The target is a carrier domain-containing protein from Mollicutes: MAIYNQIVKELKSRGAKGNITKDSEFKSLGLDSLDLMDMVVTLEEKLNIRISDDQLLSLRTIDDLLKVIEELQ

The starting binder is a nanobody, numbered sequentially along its chain: QGQLVESGGGLVQPGGSLRLSCADAGSLFSISIMAWYRQAPGKERELVARIYSNGKADYADFVKGRFTISRDNAKSTLYLQMNSLKPEDTAMYYCARILYTDPGWQMYWGQGTRVTVSA

The two are predicted to dock like this:
Amino acid sequence: MAIYNQIVKELKSRGAKGNITKDSEFKSLGLDSLDLMDMVVTLEEKLNIRISDDQLLSLRTIDDLLKVIEELQ
Amino acid sequence: QGQLVESGGGLVQPGGSLRLSCADAGSLFSISIMAWYRQAPGKERELVARIYSNGKADYADFVKGRFTISRDNAKSTLYLQMNSLKPEDTAMYYCARILYTDPGWQMYWGQGTRVTVSA
């Protein structure tokens, strides 16, 4: 749950809109490509992980990102 | 999907240096993750280094300390400075652009530039 809360925090700090749930898709959050990239960089730094390009390509929902991060910790 | 064009490859002796460049003709360079991958004969393509739009860089474990990735957003150009080259660095080197587009993250590849490290 702490990882999920961190993801939501980073999304909201960049202006993500709406009620964010695990099923929310990144495309629905109102963030542009730069905002999403900056979020990924910040999460990698804070959690001391490295998300691969193949893992990035697989991301559609918040839950997808959560599962990738859980696998890397 | 703009074109990615690598250059700077060639033949170099062990211990030598090369600087690879990748020119991006498209308009999406400044908002993209840029990366160098390589593929040696008989091996899978592997990440060498990647650099975020803000300049933060990530390196594969085998290249930290020898290679430096950099980007010039004003020129839409990605670089890889390769020092202390070894024969195992012999490979085709590919530029890649990774960016989020609806509905997800996408990856685009250049045609590659060949690096050969041998006596």
């Amino acid at each position: 749950m702490a990882i999920y809360n961190q993801i939501v925090k980073e999304l909201k700090s960049r202006g993500a809109k709406g009620n964010i749930t695990k099923d929310s898709e990144f495309k629905s959050l109102g963030l542009d490509s730069l905002d999403l990239m900056d979020m990924v960089v910040t999460l990698e730094e804070k959690l001391n992980i490295r998300i691969s390009d193949d893992q990035l390509l697989s991301l559609r929902t918040i839950d997808d990102l959560l599962k990738v991060i859980e696998e890397l910790q | 999907q703009g074109q990615l064009v690598e250059s700077g490859g060639g033949l170099v002796q062990p211990g030598g240096s090369l600087r690879l460049s990748c020119a991006d003709a498209g308009s999406l360079f400044s908002i993209s993750i840029m990366a160098w991958y390589r593929q040696a004969p008989g091996k899978e393509r592997e990440l060498v280094a990647r650099i975020y739009s803000n300049g933060k860089a990530d390196y594969a474990d085998f290249v930290k300390g020898r290679f430096t990735i950099s980007r010039d957003n004003a020129k839409s150009t990605l670089y890889l400075q390769m020092n202390s080259l070894k024969p195992e660095d012999t490979a085709m080197y590919y530029c890649a652009r990774i960016l989020y587009t609806d509905p997800g993250w996408q990856m685009y590849w250049g045609q590659g530039t060949r690096v050969t490290v041998s006596a």

All structures and binding outcomes here come from computation, not measurement.

Q: What is the verdict on S32H in the binder: tighter, looser, or the same predicted binding?

A: Looser. Binder S32, in CDR1, only grazes target M37. With histidine there is no reliable bound structure, so contacts cannot explain the loss. The starting design remains the parent, the best design so far.

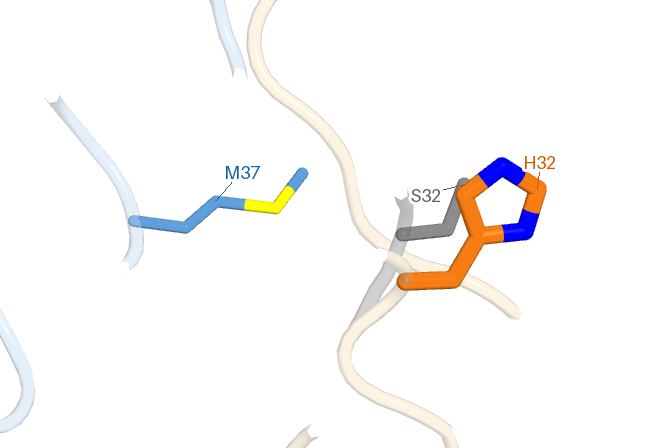
S32H beside target M37, with the old side chain gray, the new one orange and target residues blue. Here and below, any dashes link polar atoms that lie close in one sampled model; some don't hold up in repeat predictions, and the text doesn't count them.

Q: Is predicted binding lost with S53T?

A: No, it is roughly preserved. This CDR2 side chain trades contact with target M37 for target L34, apparently an even exchange of hydrophobic neighbours. The parent stays.

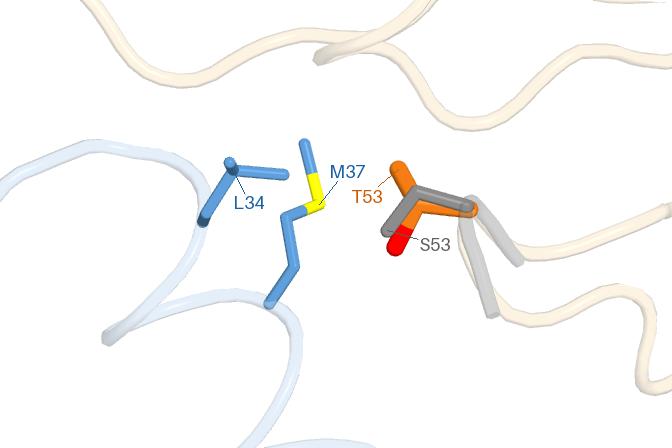
S53T with target L34 and M37.

Q: In which direction does K56Q shift predicted affinity?

A: Neither; it is about unchanged. The CDR2 lysine skims target V41, E44 and E45, whereas glutamine hydrogen-bonds to that E45. The new bond brings no clear net gain, and the substitution is not kept.

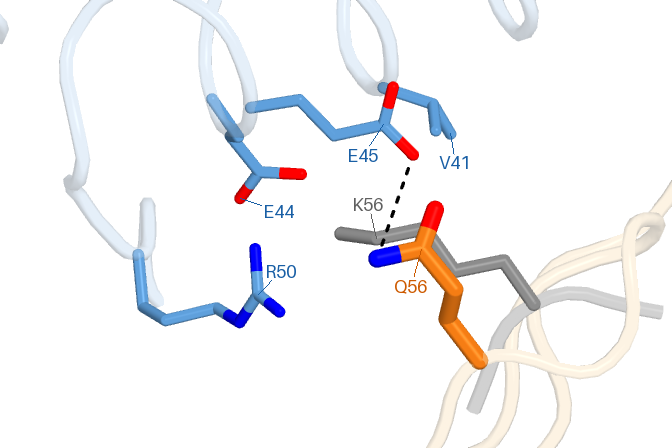
K56Q with target V41, E44, E45 and R50.

Q: Can you tell whether Y100F damages the interface?

A: It does not; predicted binding improves greatly. In CDR3, tyrosine lies against target F26, S33 and L36 and hydrogen-bonds to the backbone of target K27. Phenylalanine replaces that bond with packing and keeps the rest, including a backbone hydrogen bond to target S33. Binder I31 gains its own backbone bond to that serine, and binder D102 a salt bridge to target K27. The site seems to prefer a wholly nonpolar ring. This becomes the parent.

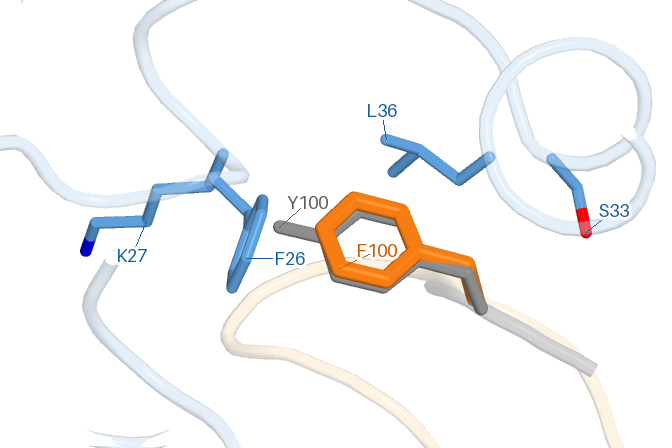
Y100F with target F26, K27, S33 and L36.

Q: Do R50K, F100V and Q106I together give tighter, looser, or the same predicted binding?

A: Far looser. In the parent, binder R50 in CDR2 forms salt bridges with target E44 and D53, while binder Q106 brushes target L57. Lysine may not span those acids, and valine lacks the ring of binder F100, but no dependable complex emerges to separate these effects. The parent stands.

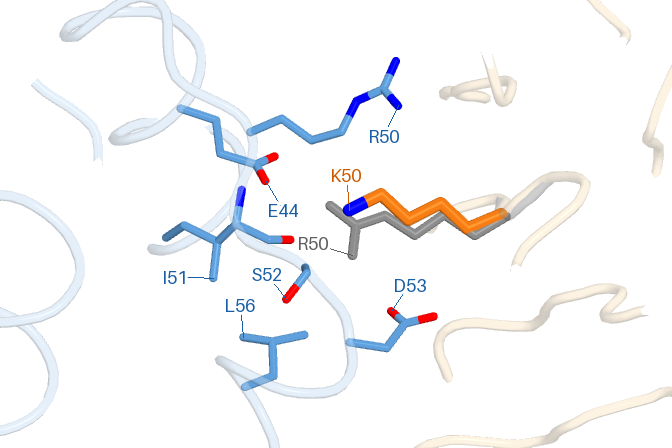
R50K, overlaid on the parent's pose, with target E44, I51 and D53.

Q: Is predicted binding lost with A35D, Y52F and I98N?

A: Yes, it declines steeply. Binder A35 and I98 sit by target D53, and binder Y52 hydrogen-bonds to target E44. The variant cannot be placed reliably. Putting an acid beside an acid and removing the tyrosine hydroxyl are both plausible causes, though neither is isolated. All are discarded.

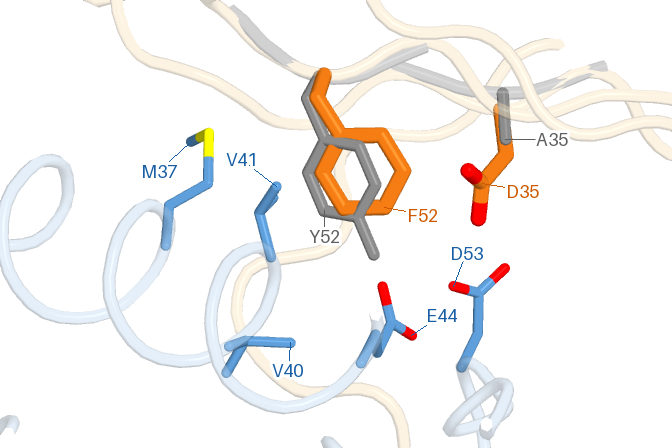
Y52F and A35D, overlaid on the parent's pose, with target M37, V41, E44 and D53.

Q: Which way does F100L move predicted affinity?

A: Sharply downward. Leucine keeps the backbone bond to target S33 and contact with target L36 but no longer reaches target F26 or K27. Binder W105 also loses target L36 and M37. Hydrophobicity alone seems insufficient without a broad, flat ring, and phenylalanine stays.

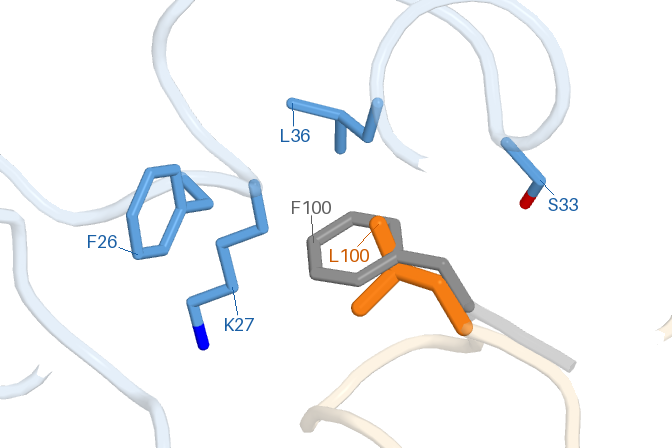
F100L with target F26, K27, S33 and L36.

Q: Would you say that I31W, R50Y and F100Q damage the interface?

A: Yes, predicted binding suffers badly. In the parent, binder I31 touches target S33 and L34, binder R50 pairs with the target's acids, and binder F100 meets target F26. Losing both the charge and the nonpolar ring probably hurts, but without a trustworthy structure the blame cannot be divided. None is kept.

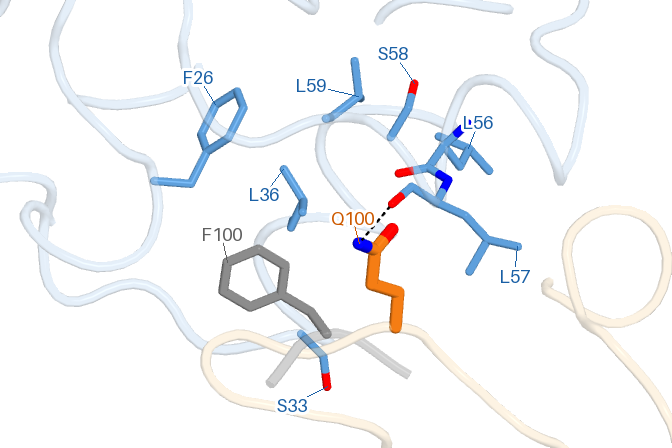
F100Q with target residues including F26, S33, L36 and L56.

Q: What is your verdict on I33R: tighter, looser, or the same predicted binding?

A: Much looser. The CDR1 isoleucine rests on target M37. Arginine instead forms salt bridges with target E44 and D53 and bonds to the backbone of target I51 and S52. The binder shifts, and its R50 loses target E44 and I51. The new arginine appears to compete for partners already taken, so the parent stays.

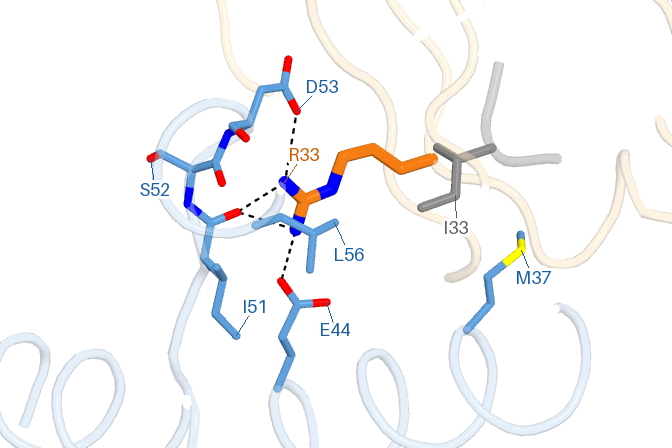
I33R with target M37, E44, I51, S52 and D53.

Q: Is predicted binding lost with S32V, Y52H and F100T?

A: Yes, it falls a long way. The parent's S32 borders target M37, its Y52 covers target M37 and V41, and its F100 meets target F26 and L36. Shrinking both aromatic side chains may strip away packing, although no credible complex confirms this. The set is dropped.

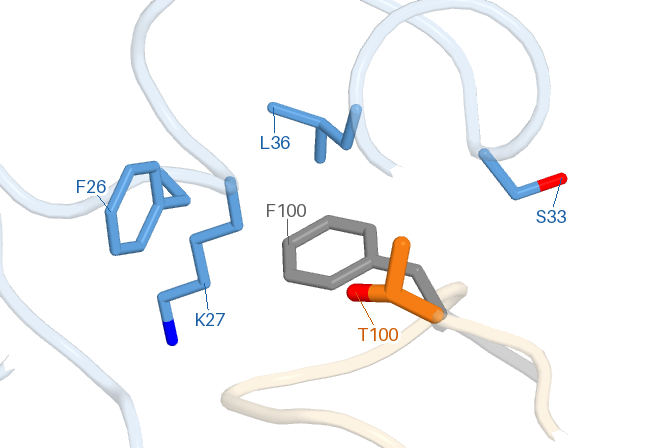
F100T with target F26, K27, S33 and L36.

Q: In which direction do D58E, F100Y and P103S shift predicted affinity?

A: Downward. Binder E58 keeps a negative charge near target E44 and loses contact with target R50, while binder S103 gives up proline's faint touch on target K27. Tyrosine restores its bond to that lysine's backbone, but binder D102 loses its salt bridge. The result fits the preference for phenylalanine without isolating it. The parent is retained.

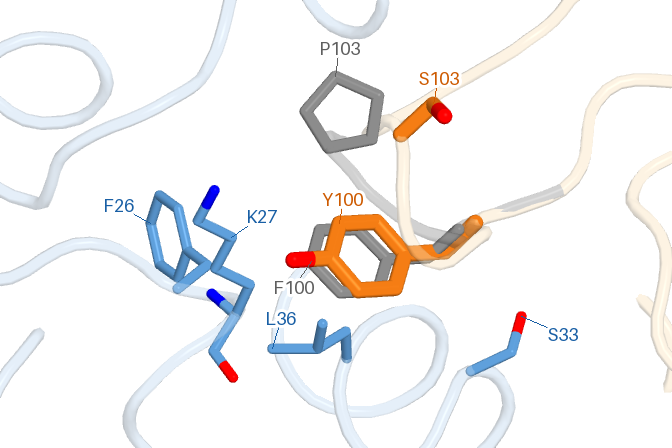
F100Y and P103S with target F26, K27, S33 and L36.

Q: Can you tell whether F100H harms the interface?

A: Yes, predicted binding suffers greatly. Histidine still reaches target F26, K27 and L36, yet binder I31 loses its bond to target S33, and binder D102 its bridge to target K27. A smaller, polar ring probably suits this greasy patch poorly. Phenylalanine remains.

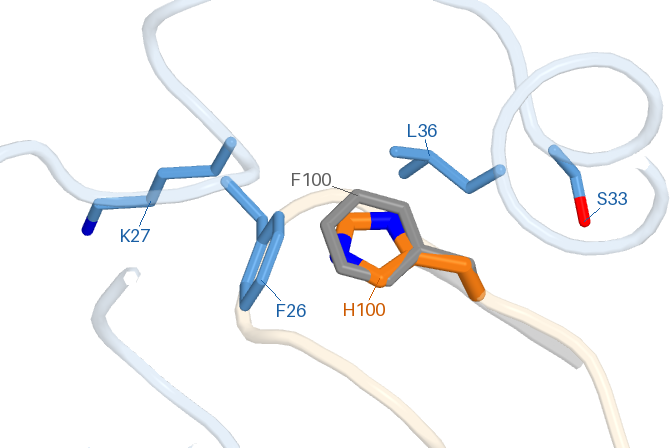
F100H with target F26, K27, S33 and L36.

Q: Is predicted binding tighter, looser, or the same with W105F?

A: Looser. This CDR3 tryptophan spans target L36, M37, L56 and L57. Phenylalanine leaves target L36 and picks up target V40 and L59, while binder R50 loses its bridge to target E44. The smaller ring may settle differently at its neighbours' expense. It is not adopted.

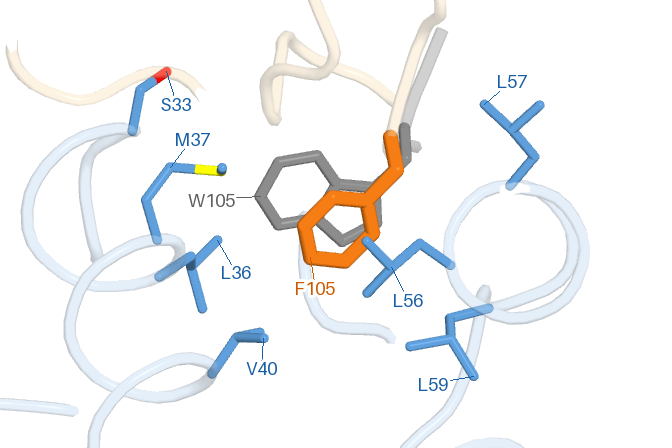
W105F with target L36, M37, V40, L56, L57 and L59.

Q: Is predicted binding lost with W105Y?

A: Yes, it declines severely. Of tryptophan's partners, tyrosine retains only target L56. Since phenylalanine costs less, the hydroxyl is probably unwelcome among these nonpolar helix residues, adding to the penalty of a smaller ring. Tryptophan stays.

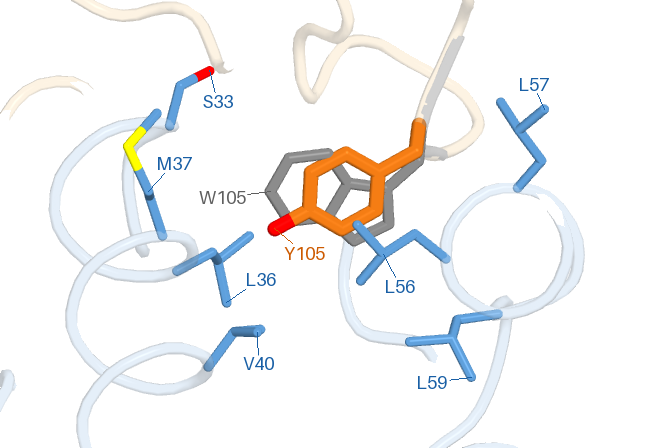
W105Y with target L36, M37, L56 and L57.

Q: Which way does M107R shift predicted affinity?

A: Upward. The CDR3 methionine lies against target D53 and L57. Arginine keeps the leucine contact and adds a salt bridge to target D54. Its long aliphatic stem and charged tip seem well matched to this boundary between nonpolar and acidic surface, and unlike I33R it finds an unclaimed acid. This becomes the parent.

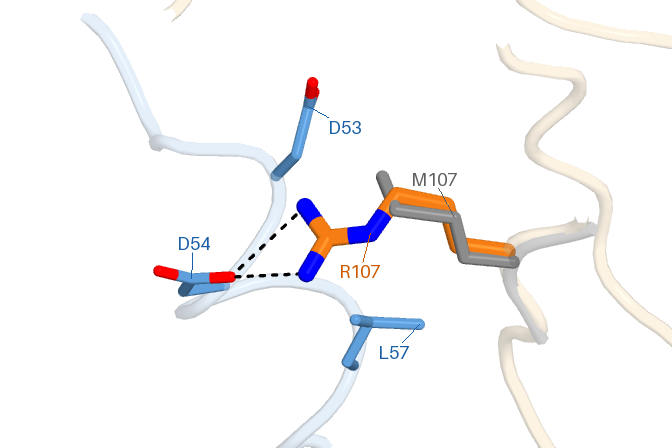
M107R with target D53, D54 and L57.

Q: Would you say that Y52F, S53D and D102S damage the interface?

A: Yes, predicted binding suffers heavily. The substitutions remove the hydroxyl that bonds to target E44, put a charge beside target M37, and delete an acid that, in this parent, only brushes target K27. Any could matter, and the variant's placement is too uncertain to say which. None carries forward.

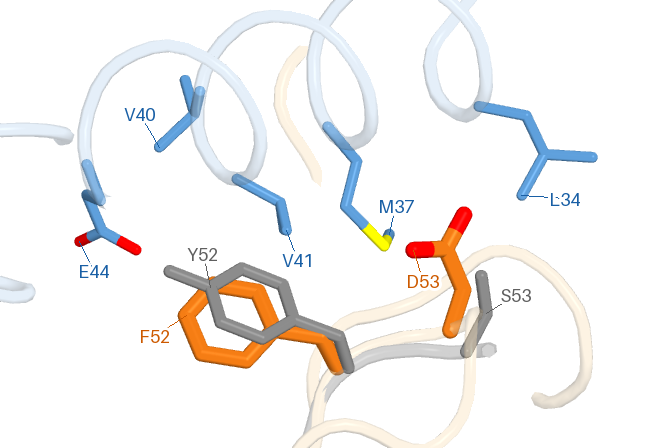
Y52F and S53D, overlaid on the parent's pose, with target L34, M37, V41 and E44.

Q: What is the verdict on L99G: tighter, looser, or the same predicted binding?

A: Far looser. Binder L99 makes only glancing contact with target S33, and glycine makes no lasting contact. However, binder W105 loses target L36 and M37, suggesting that glycine's flexibility unsettles the CDR3 loop. The parent stands.

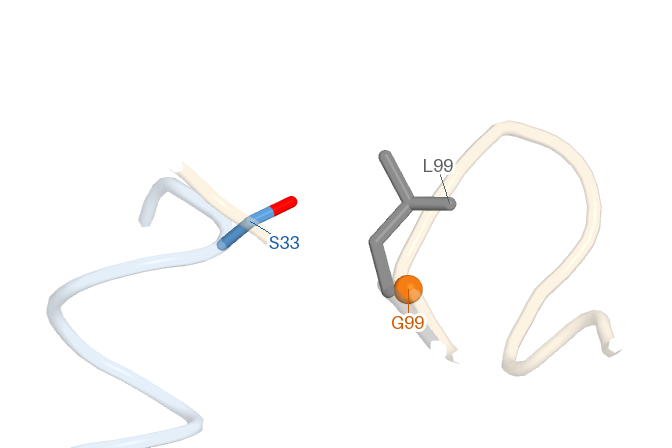
L99G with target S33.

Q: Is predicted binding lost with L28T, D58N and L99I?

A: No, it improves. Binder N58 keeps contact with target R50 while removing a negative charge near target E44, and binder K56 moves its salt bridge from target E44 to E45. Binder position 28 has no steady contact either way, and binder I99 grazes target S33 as leucine does. Relief of repulsion is plausible, but no substitution is tested alone. All three enter the parent.

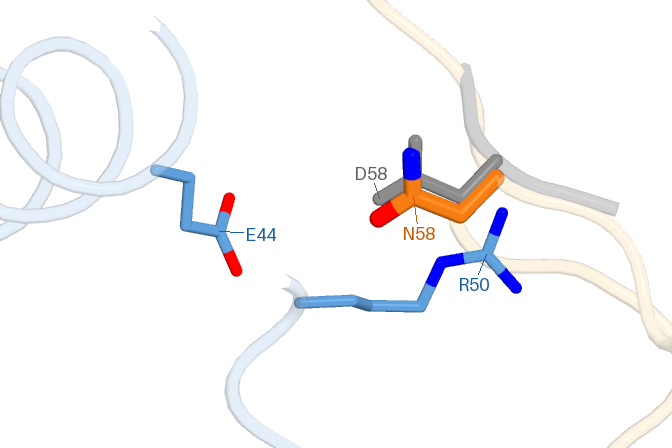
D58N with target E44 and R50.

Q: In which direction does I98D move predicted affinity?

A: Steeply downward. Binder I98, in CDR3, sits against target D53, so aspartate would bring like charges together. Repulsion is the likely cause, though the variant yields no reliable bound structure. Isoleucine stays.

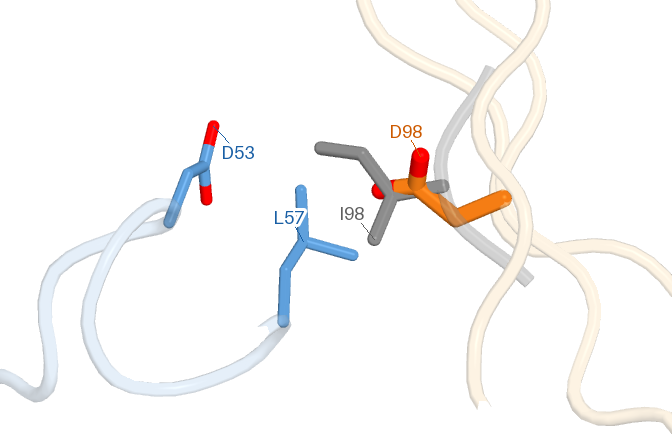
I98D with target D53 and L57.

The best design carries L28T, D58N, L99I, Y100F and M107R, and is predicted to bind far better than the start: QGQLVESGGGLVQPGGSLRLSCADAGSTFSISIMAWYRQAPGKERELVARIYSNGKANYADFVKGRFTISRDNAKSTLYLQMNSLKPEDTAMYYCARIIFTDPGWQRYWGQGTRVTVSA

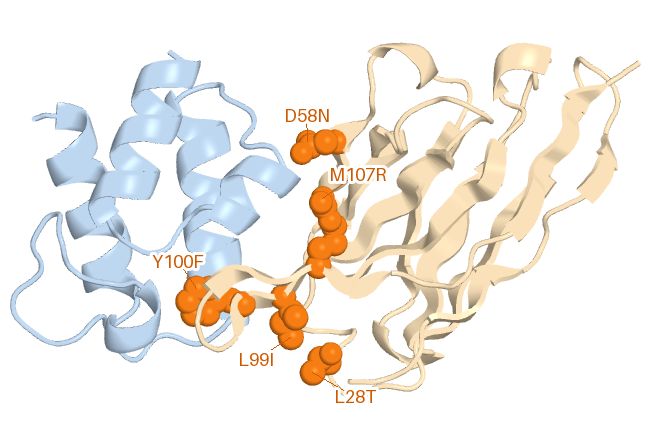
The final complex, with the target pale blue, the binder pale orange and side chains that differ from the start as orange spheres.

What, then, does this target want? The predictions favor large hydrophobic rings in CDR3: binder F100 against target F26, K27, S33 and L36, and binder W105 across target L36, M37, L56 and L57. Beside them, binder I33 and Y52 cover target M37, with the tyrosine also bonding to target E44. Leucine or isoleucine at binder position 99 probably supports the loop.

Along the acidic surface, the predictions favor positive charges with partners of their own: binder R50 with target E44 and D53, and binder R107 with target D54. Neutral residues appear to suit binder positions 58 and 98. They disfavor smaller or more polar replacements for binder F100 and W105, histidine at 32, glycine at 99, a competing arginine at 33, and an acid facing target D53.